A tryptophan set in a strand, just past three closely spaced aspartates, is the landmark of this site on the minor tail protein of Godonkavirus. The site also takes in loops and helices with a mixture of aromatic, polar and charged residues.

The target sequence is: MIVELNRLDVRYVDDIIEMQGPRWYQDRDGDIWQTRLVDGNVQVRMIRQTGKWYSNDTPWHAISEWLDDSARHRRYAPYVVVRSLPEDTPEWLHTNFRKTIAYLQGE

The binder is a nanobody, which starts as: QVQLVESGGGLVQAGGSLRLSCAASGRISSSYYMGWFRQAPGKEREFVAAISLRGGNTYYADSVKGRFTISRDNAKNTVYLQMNSLKPEDTAVYYCAAMAPWLGKFYDPLDYDYWGQGTQVTVSS

Folding the sequences together gives this model.
Amino acid sequence: MIVELNRLDVRYVDDIIEMQGPRWYQDRDGDIWQTRLVDGNVQVRMIRQTGKWYSNDTPWHAISEWLDDSARHRRYAPYVVVRSLPEDTPEWLHTNFRKTIAYLQGE
Amino acid sequence: QVQLVESGGGLVQAGGSLRLSCAASGRISSSYYMGWFRQAPGKEREFVAAISLRGGNTYYADSVKGRFTISRDNAKNTVYLQMNSLKPEDTAVYYCAAMAPWLGKFYDPLDYDYWGQGTQVTVSS
């Protein structure tokens, strides 16, 4: 029951510094961002831009590195939590997406 | 901390080729993106091409796909734009730019932190 796990109106953010992990977010341009938790800290990376999927070796960045860049990243708001596997998602991301959805269901 | 210097611009006949170079001074890590933008008189600066320095992935504006190639020489700390089949509408000042680290969009000039001075490319009909 997706409604009880996740009220969609609380599953978006207006800035990268507000993101939580693990999540996938889609921004206003349709680009996709991935987050994870490492020792309690949120890390973020973009995994799709302009319809093109990034490679597995795309670097992660601590979300705290961007505290001074709010004006830049607010230009792409809203960042909406992705709940369905996007079409044409590369196979290397499928397991991560399934784990991400399982995590959200256990919240 | 990073300075970018473009070279290779000039006057060329339609159908010709030019190769632009962007030499970076200072330290550029493998997490940087580098891109080329251009600005024609009376127009806004537009995205041309970008390369991810870690994975070597390349990205192009639709107007230049198949004609332009972005590449990098890691040993020389230099990024190139090979421009083939040039058209008069390619006339512009071409700017090299670097985004470090990549928490931005490679097609958006506002996300690039470092810029070169620009080099003029003029394509005569």

Nothing here is measured, and every structure and outcome comes from a computational prediction. Numbering runs sequentially along each chain and follows no antibody scheme. Each round mutates the best design so far, called the template.

Round 1 makes S31D in CDR1 with S52L and R54Y in CDR2, and predicted binding is much stronger. The starting nanobody cannot be placed reliably on the target, but this one can. Its Asp31 lies against target Pro59 and hydrogen bonds to His61, its Leu52 meets target Tyr54, and its own Tyr54 covers target Asp57, Thr58 and Pro59. A leucine and an aromatic ring plausibly suit this loop's nonpolar surfaces, though no single mutation can take the credit. All three enter the template.

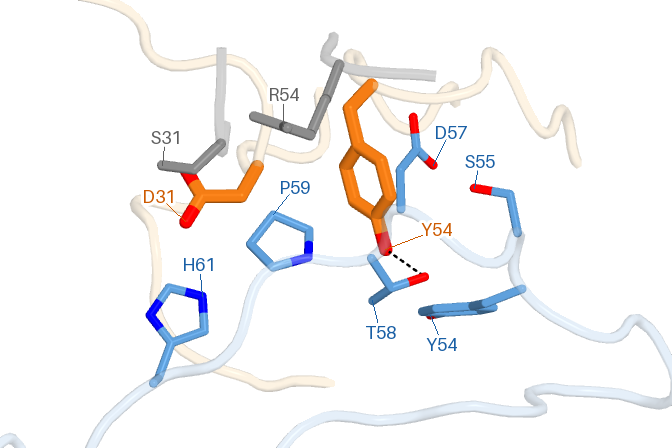
R54Y and S31D beside target Tyr54, Pro59 and His61, with old side chains in gray, new ones in orange and target residues in blue. Dashes in these pictures mark polar contacts in a single prediction; the text counts only contacts that most of the models share.

Round 2 pairs Y54S with W102G in CDR3, and computed binding goes down. Gly102 makes a main-chain hydrogen bond with target Met46, where the tryptophan had no lasting partner. Ser54, however, gives up the tyrosine's hold on the target loop, and binder Asp31 and Tyr33 lose their hydrogen bonds. These losses appear to outweigh the gain.

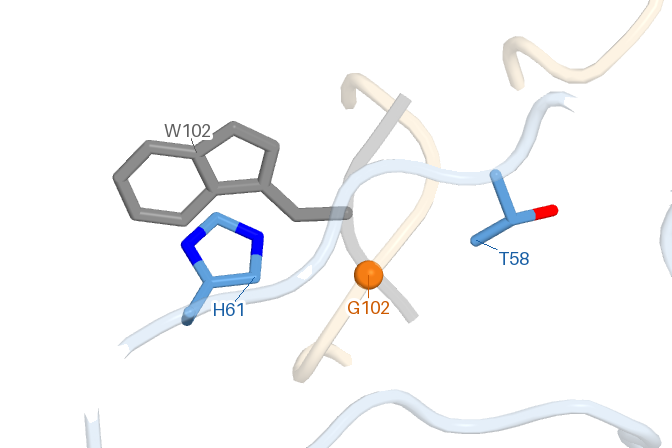
W102G near target Thr58 and His61, with the old binder laid onto the new pose.

With L52R and T58Q, both in CDR2, the modelled interaction gets weaker in round 3. Leu52 rested on target Tyr54, which Arg52 only grazes, and Gln58 lacks the backbone hydrogen bond that Thr58 made to target Lys52. Both longer, polar side chains seem to fit less snugly.

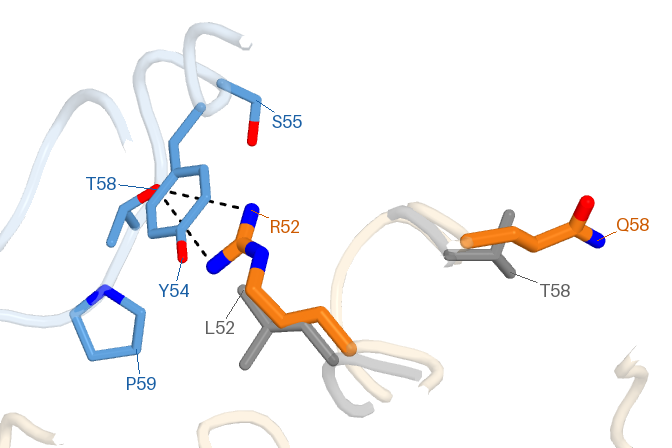
L52R and T58Q with target Tyr54, Ser55, Thr58 and Pro59.

Round 4 tries M99R in CDR3, which is computed to be unfavorable. Met99 only brushed target Arg72. The arginine forms a salt bridge with target Asp69 but also presses against the positively charged Arg72, and binder Asp31 and Tyr33 lose contacts. Repulsion and a disturbed CDR1 may cost more than the salt bridge returns.

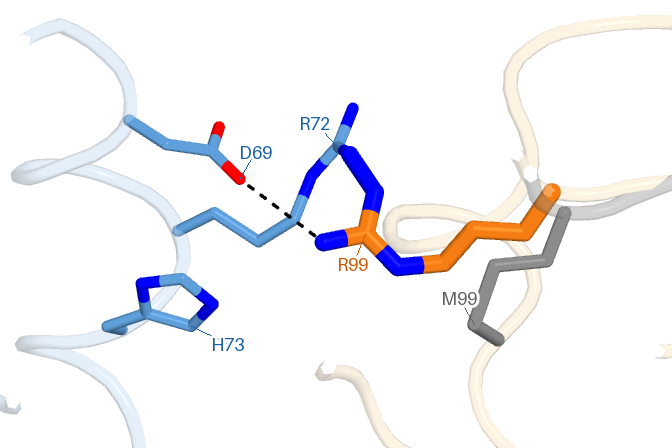
M99R with target Asp69, Arg72 and His73.

In round 5, Y54D and the CDR3 mutation G104R leave predicted binding about the same. Asp54 drops the tyrosine's loop contacts, while Arg104 keeps the backbone hydrogen bond to target Gln49 and lies against target Arg72 despite their like charges. New contacts from binder Trp102 and Lys105 may offset the losses, which extend to CDR1. Neither mutation is kept.

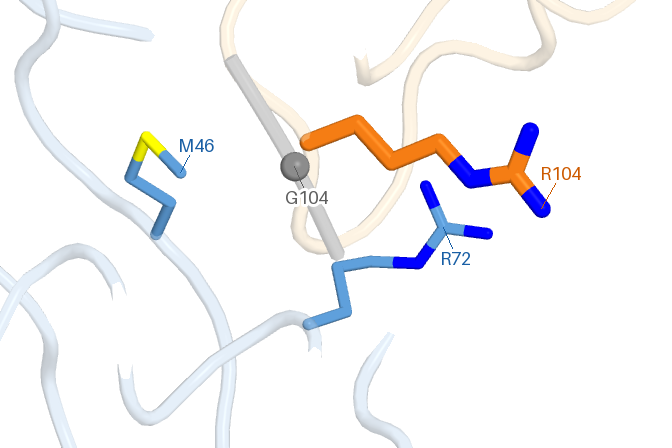
G104R with target Met46 and Arg72.

Round 6 combines D31S, L52S and, in CDR3, L103F, and predicted binding is weaker. The restored serines make no lasting contact where Asp31 and Leu52 held the target loop. Phe103 sits much as the leucine did, among target Trp33, Arg45, His61 and Trp66, but without the backbone hydrogen bond to His73. The serines are plausible culprits, although the phenylalanine may contribute.

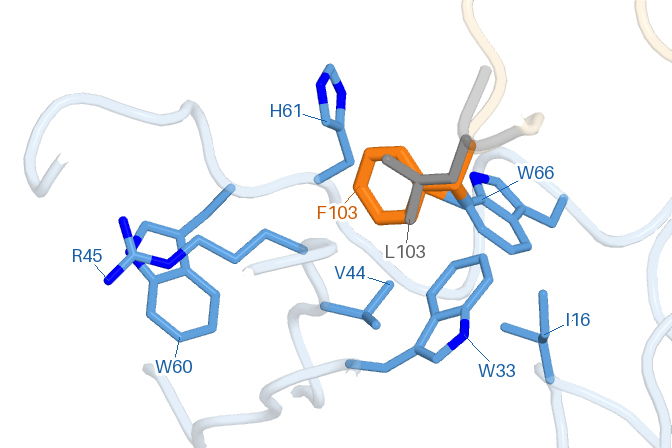
L103F among target Trp33, Val44, Arg45, His61 and Trp66.

The set of L52Y, G55M and D108Y in round 7 is disfavored by the calculation. Tyr52 loses the leucine's contact with target Tyr54, and Met55 hardly reaches the loop. In CDR3, Tyr108 trades a salt bridge with target Arg75 for a hydrogen bond to Asp29 and contact with Tyr76. Binder Asp31 also lets go, so gains around CDR3 apparently fail to cover losses around the other loops.

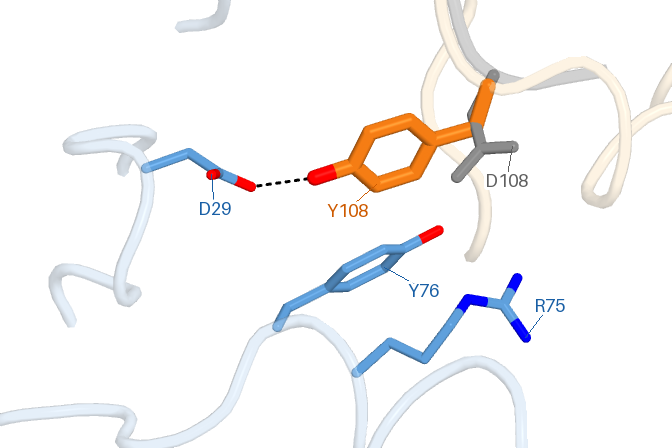
D108Y with target Asp29, Arg75 and Tyr76.

Round 8 makes D108S, D111G and Y112R in CDR3, and computed binding goes down sharply, leaving no reliable pose. Both aspartates formed salt bridges with target Arg75, and Asp111 also hydrogen bonded to target Tyr76, while Tyr112 had no steady partner. Removing two negative charges and adding a positive one probably suits this arginine-bearing helix poorly.

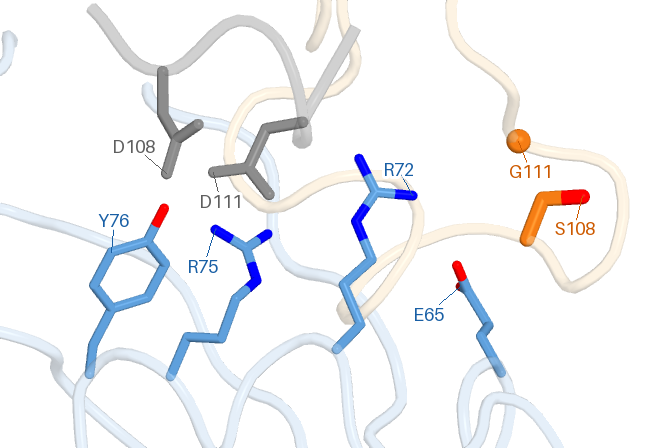
D111G and D108S near target Arg72, Arg75 and Tyr76, with the variant laid onto the earlier design's pose.

Round 9 brings Y33F in CDR1 together with W102P and L103P, and the modelled interaction gets stronger. Unlike the tryptophan, Pro102 nestles against target His61, Glu65 and Trp66. Yet Phe33 loses the hydrogen bond to target Tyr54, and Pro103 only skims the aromatic residues that the leucine touched. Together with Pro101, the new prolines may stiffen CDR3 in a useful shape, which contacts alone cannot show. The template takes all three mutations.

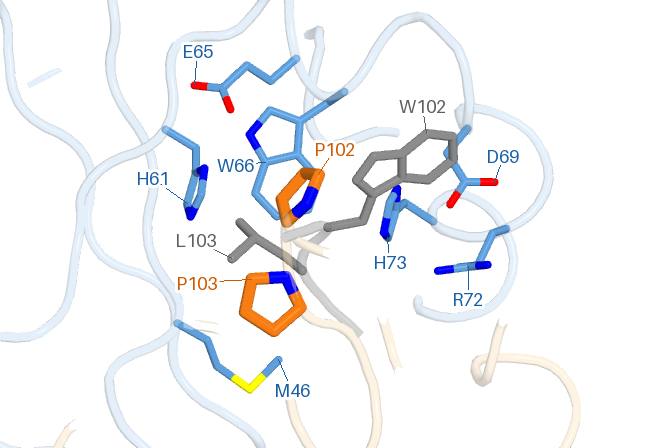
L103P and W102P with target Met46, His61, Glu65 and Trp66.

In round 10, Y59W in CDR2 and D111L make predicted binding much stronger. Trp59 keeps the tyrosine's contact with target Lys52, reaches target Tyr54 and hydrogen bonds to the backbone of target Gln49. Asp111 by now had salt bridges to target Arg72 and Arg75, whereas Leu111 simply leans on Arg72, perhaps on its nonpolar stem. Binder Asp108 takes over hydrogen bonding to target Tyr76. Either mutation could drive the gain, and both are carried forward.

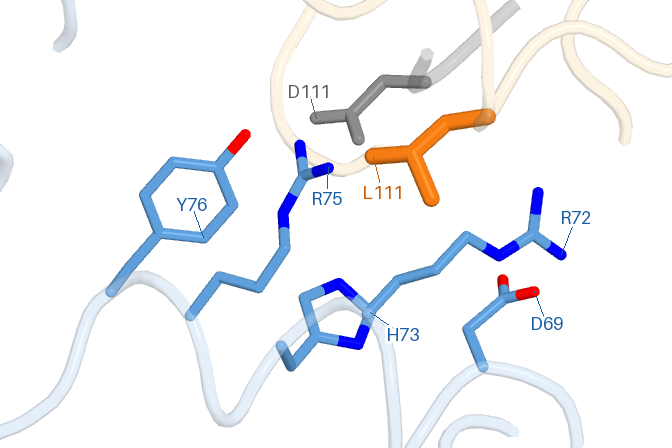
D111L with target Asp69, Arg72, Arg75 and Tyr76.

Round 11 tests K105S in CDR3, and the modelled interaction gets far weaker. Lys105 formed salt bridges with target Asp27, Asp29 and Asp31 while lying along Met46 and Tyr76. Serine has neither the charge nor the reach to do this, and the variant cannot be placed reliably. The lysine looks like an anchor.

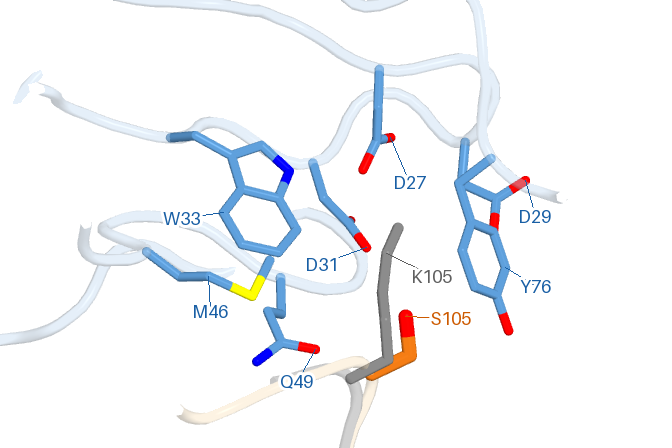
K105S near target Asp27, Asp29, Asp31 and Trp33, with the variant laid onto the earlier design's pose.

Y54H, K105G and Y107A, in round 12, are computed to be highly unfavorable together. No dependable pose remains. The replaced residues served the target's Pro59 loop, its aspartate cluster and, in the case of binder Tyr107, its Asp29, Asp31 and Thr50. Losing the lysine could be enough, so little can be inferred about the other two.

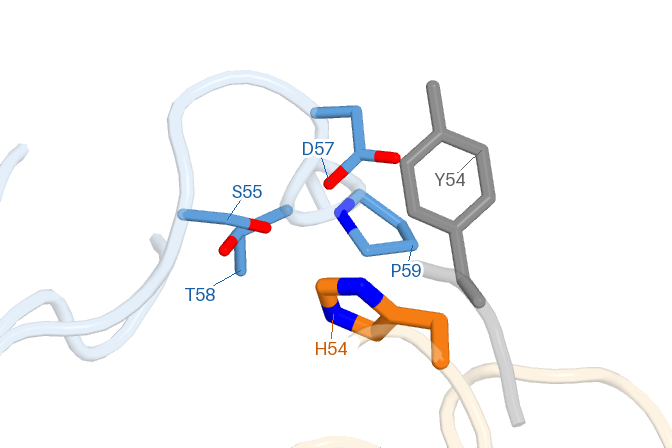
Y54H with target Ser55, Asp57, Thr58 and Pro59.

Round 13 makes P102R, and computed binding goes down steeply. The arginine still touches target Trp66 and gains a salt bridge with Asp69, but it leaves His61 and Glu65 and comes close to Arg72. Binder Asp31 also loses target His61. As in round 4, reaching Asp69 brings a like charge nearby, and here the proline's rigidity may be missed too.

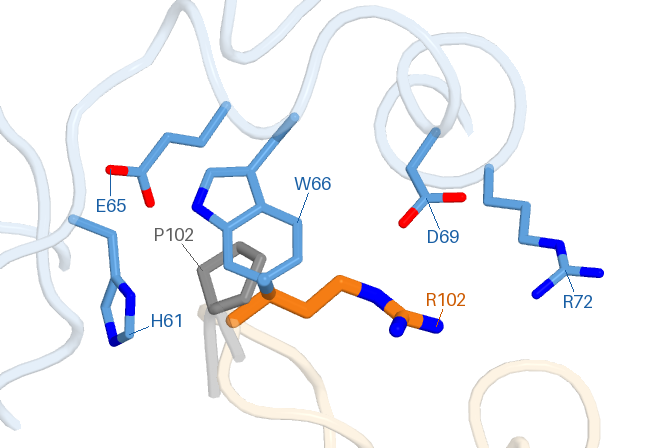
P102R with target His61, Glu65, Trp66, Asp69 and Arg72.

With Y54L and K105H in round 14, computed binding is essentially unchanged. Of the tyrosine's partners, Leu54 retains only target Pro59. His105 gives up the salt bridges but hydrogen bonds to target Asp27 and His73 and fits among Trp33, Met46 and Tyr76. This suggests that a polar ring can stand in for the lysine where serine cannot. The template stays as it is.

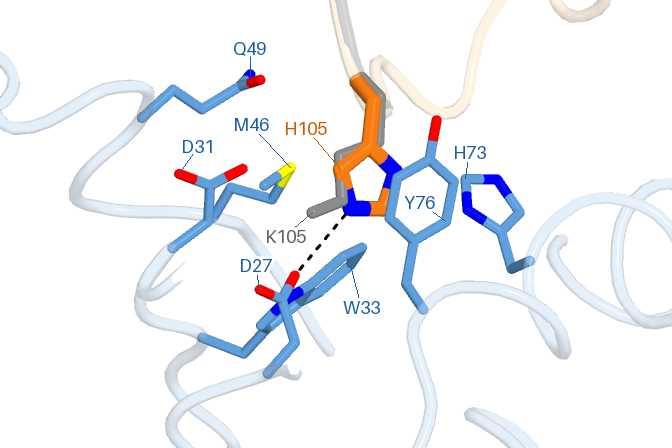
K105H with target Asp27, Trp33, Met46, His73 and Tyr76.

P103G, in round 15, is strongly disfavored by the calculation. Pro103 rested against target His61, while glycine only brushes Trp33 and Trp66. So small a change in contacts hardly explains so large a drop, and added flexibility in CDR3 is a plausible cause.

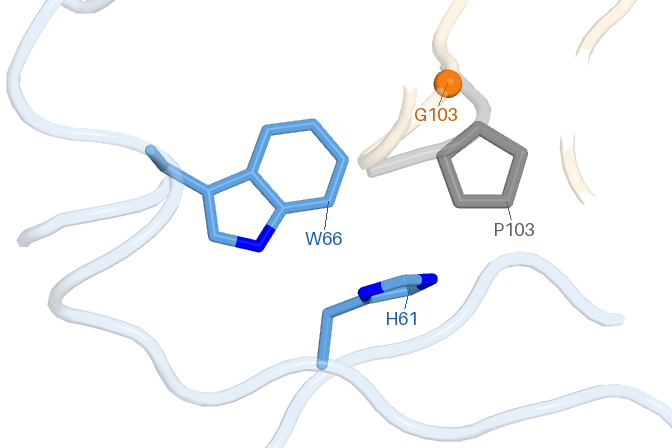
P103G with target His61 and Trp66.

Round 16 joins N57F in CDR2 to P103W and K105Y, and predicted binding is far weaker, with no trustworthy pose. Phenylalanine cannot reproduce the side-chain hydrogen bonding of Asn57, which engaged target Ser55 and Asn56. The proline beside target His61 and the lysine at the aspartates go as well. The bulky rings may also crowd the interface, but their effects cannot be separated.

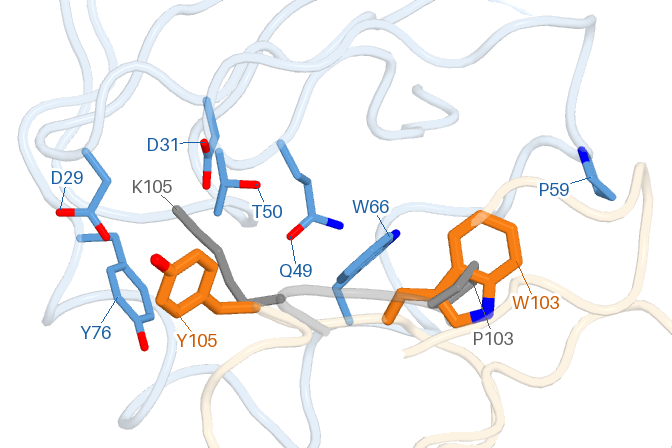
K105Y and P103W near target Asp29, Asp31, Trp66 and Tyr76, with the variant laid onto the earlier design's pose.

Round 17 makes Y107L in CDR3, and computed binding goes up. Leucine keeps the contact with target Thr50 and sheds the hydrogen bonds to target Asp29 and Asp31, while binder Lys105 gains contact with target Trp33. A smaller neighbor may let the lysine settle better, and hydrogen bonds that compete with water are often worth little. Leu107 joins the template.

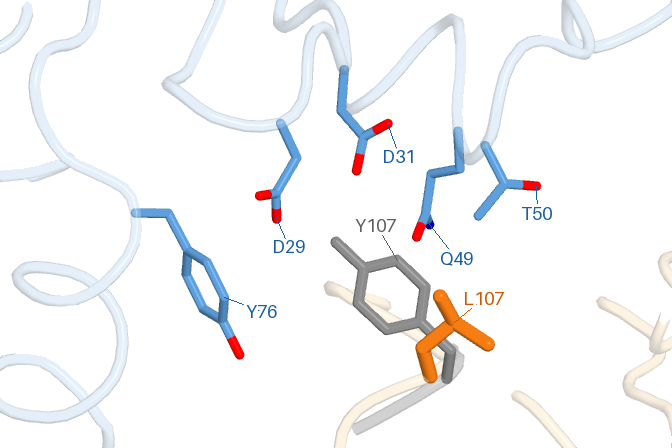
Y107L with target Asp29, Asp31 and Thr50.

In round 18, G104T makes no appreciable difference to the modelled interaction. Threonine preserves the backbone hydrogen bond to target Gln49, touches Trp66 and His73, and hydrogen bonds to the latter. The contacts do not explain why these additions bring no gain, and Gly104 stays.

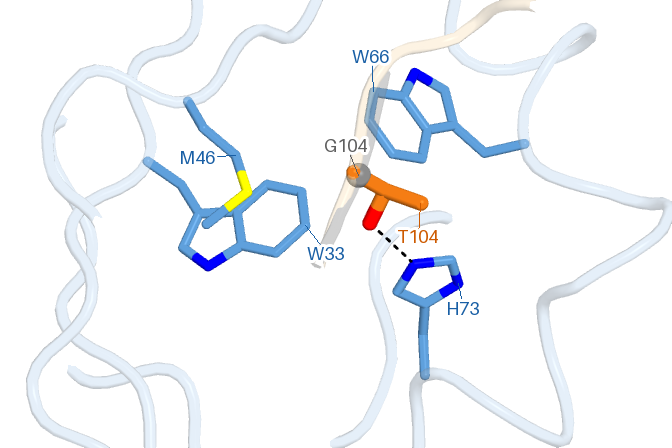
G104T with target Trp33, Met46, Trp66 and His73.

The best design is the template from round 17, which is predicted to bind far more strongly than the start. It carries S31D, Y33F, S52L, R54Y, Y59W, W102P, L103P, Y107L and D111L.

Its sequence is: QVQLVESGGGLVQAGGSLRLSCAASGRISSDYFMGWFRQAPGKEREFVAAILLYGGNTWYADSVKGRFTISRDNAKNTVYLQMNSLKPEDTAVYYCAAMAPPPGKFLDPLLYDYWGQGTQVTVSS

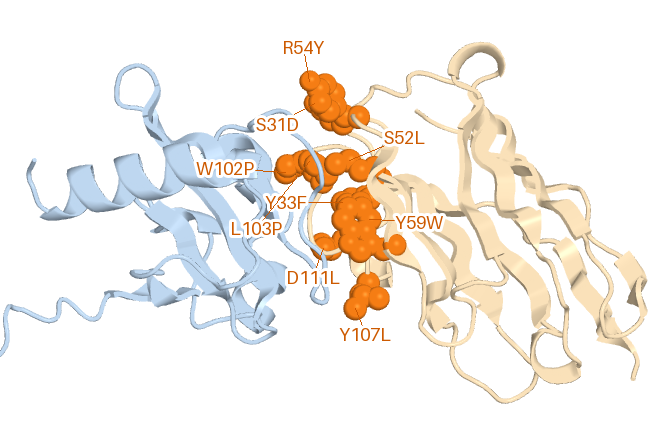
The whole final complex, with the target in pale blue, the binder in pale orange and the side chains that differ from the start as orange spheres.

Against this target, the predictions favor a CDR3 that puts lysine at position 105, facing the target's Asp27, Asp29 and Asp31 beside Trp33. Histidine appears to be a workable substitute. They favor prolines at binder positions 102 and 103, near target His61, and a backbone hydrogen bond to target Gln49 from position 104, which tolerates more than glycine. Leucine is preferred to tyrosine at binder position 107, and the best design meets the target's Arg72 and Tyr76 with Leu111 and Asp108.

Along the target loop from Gln49 to His61, the favored binder offers nonpolar or aromatic side chains through Leu52, Tyr54 and Trp59, with hydrogen bonds from Asp31 and Asn57. These positions were only changed in combinations, and position 54 seems to allow some latitude. The calculations disfavor serine at binder position 105, glycine at 103, arginine at 99 or 102 near target Arg72, and a wholesale shift toward positive charge at the end of CDR3.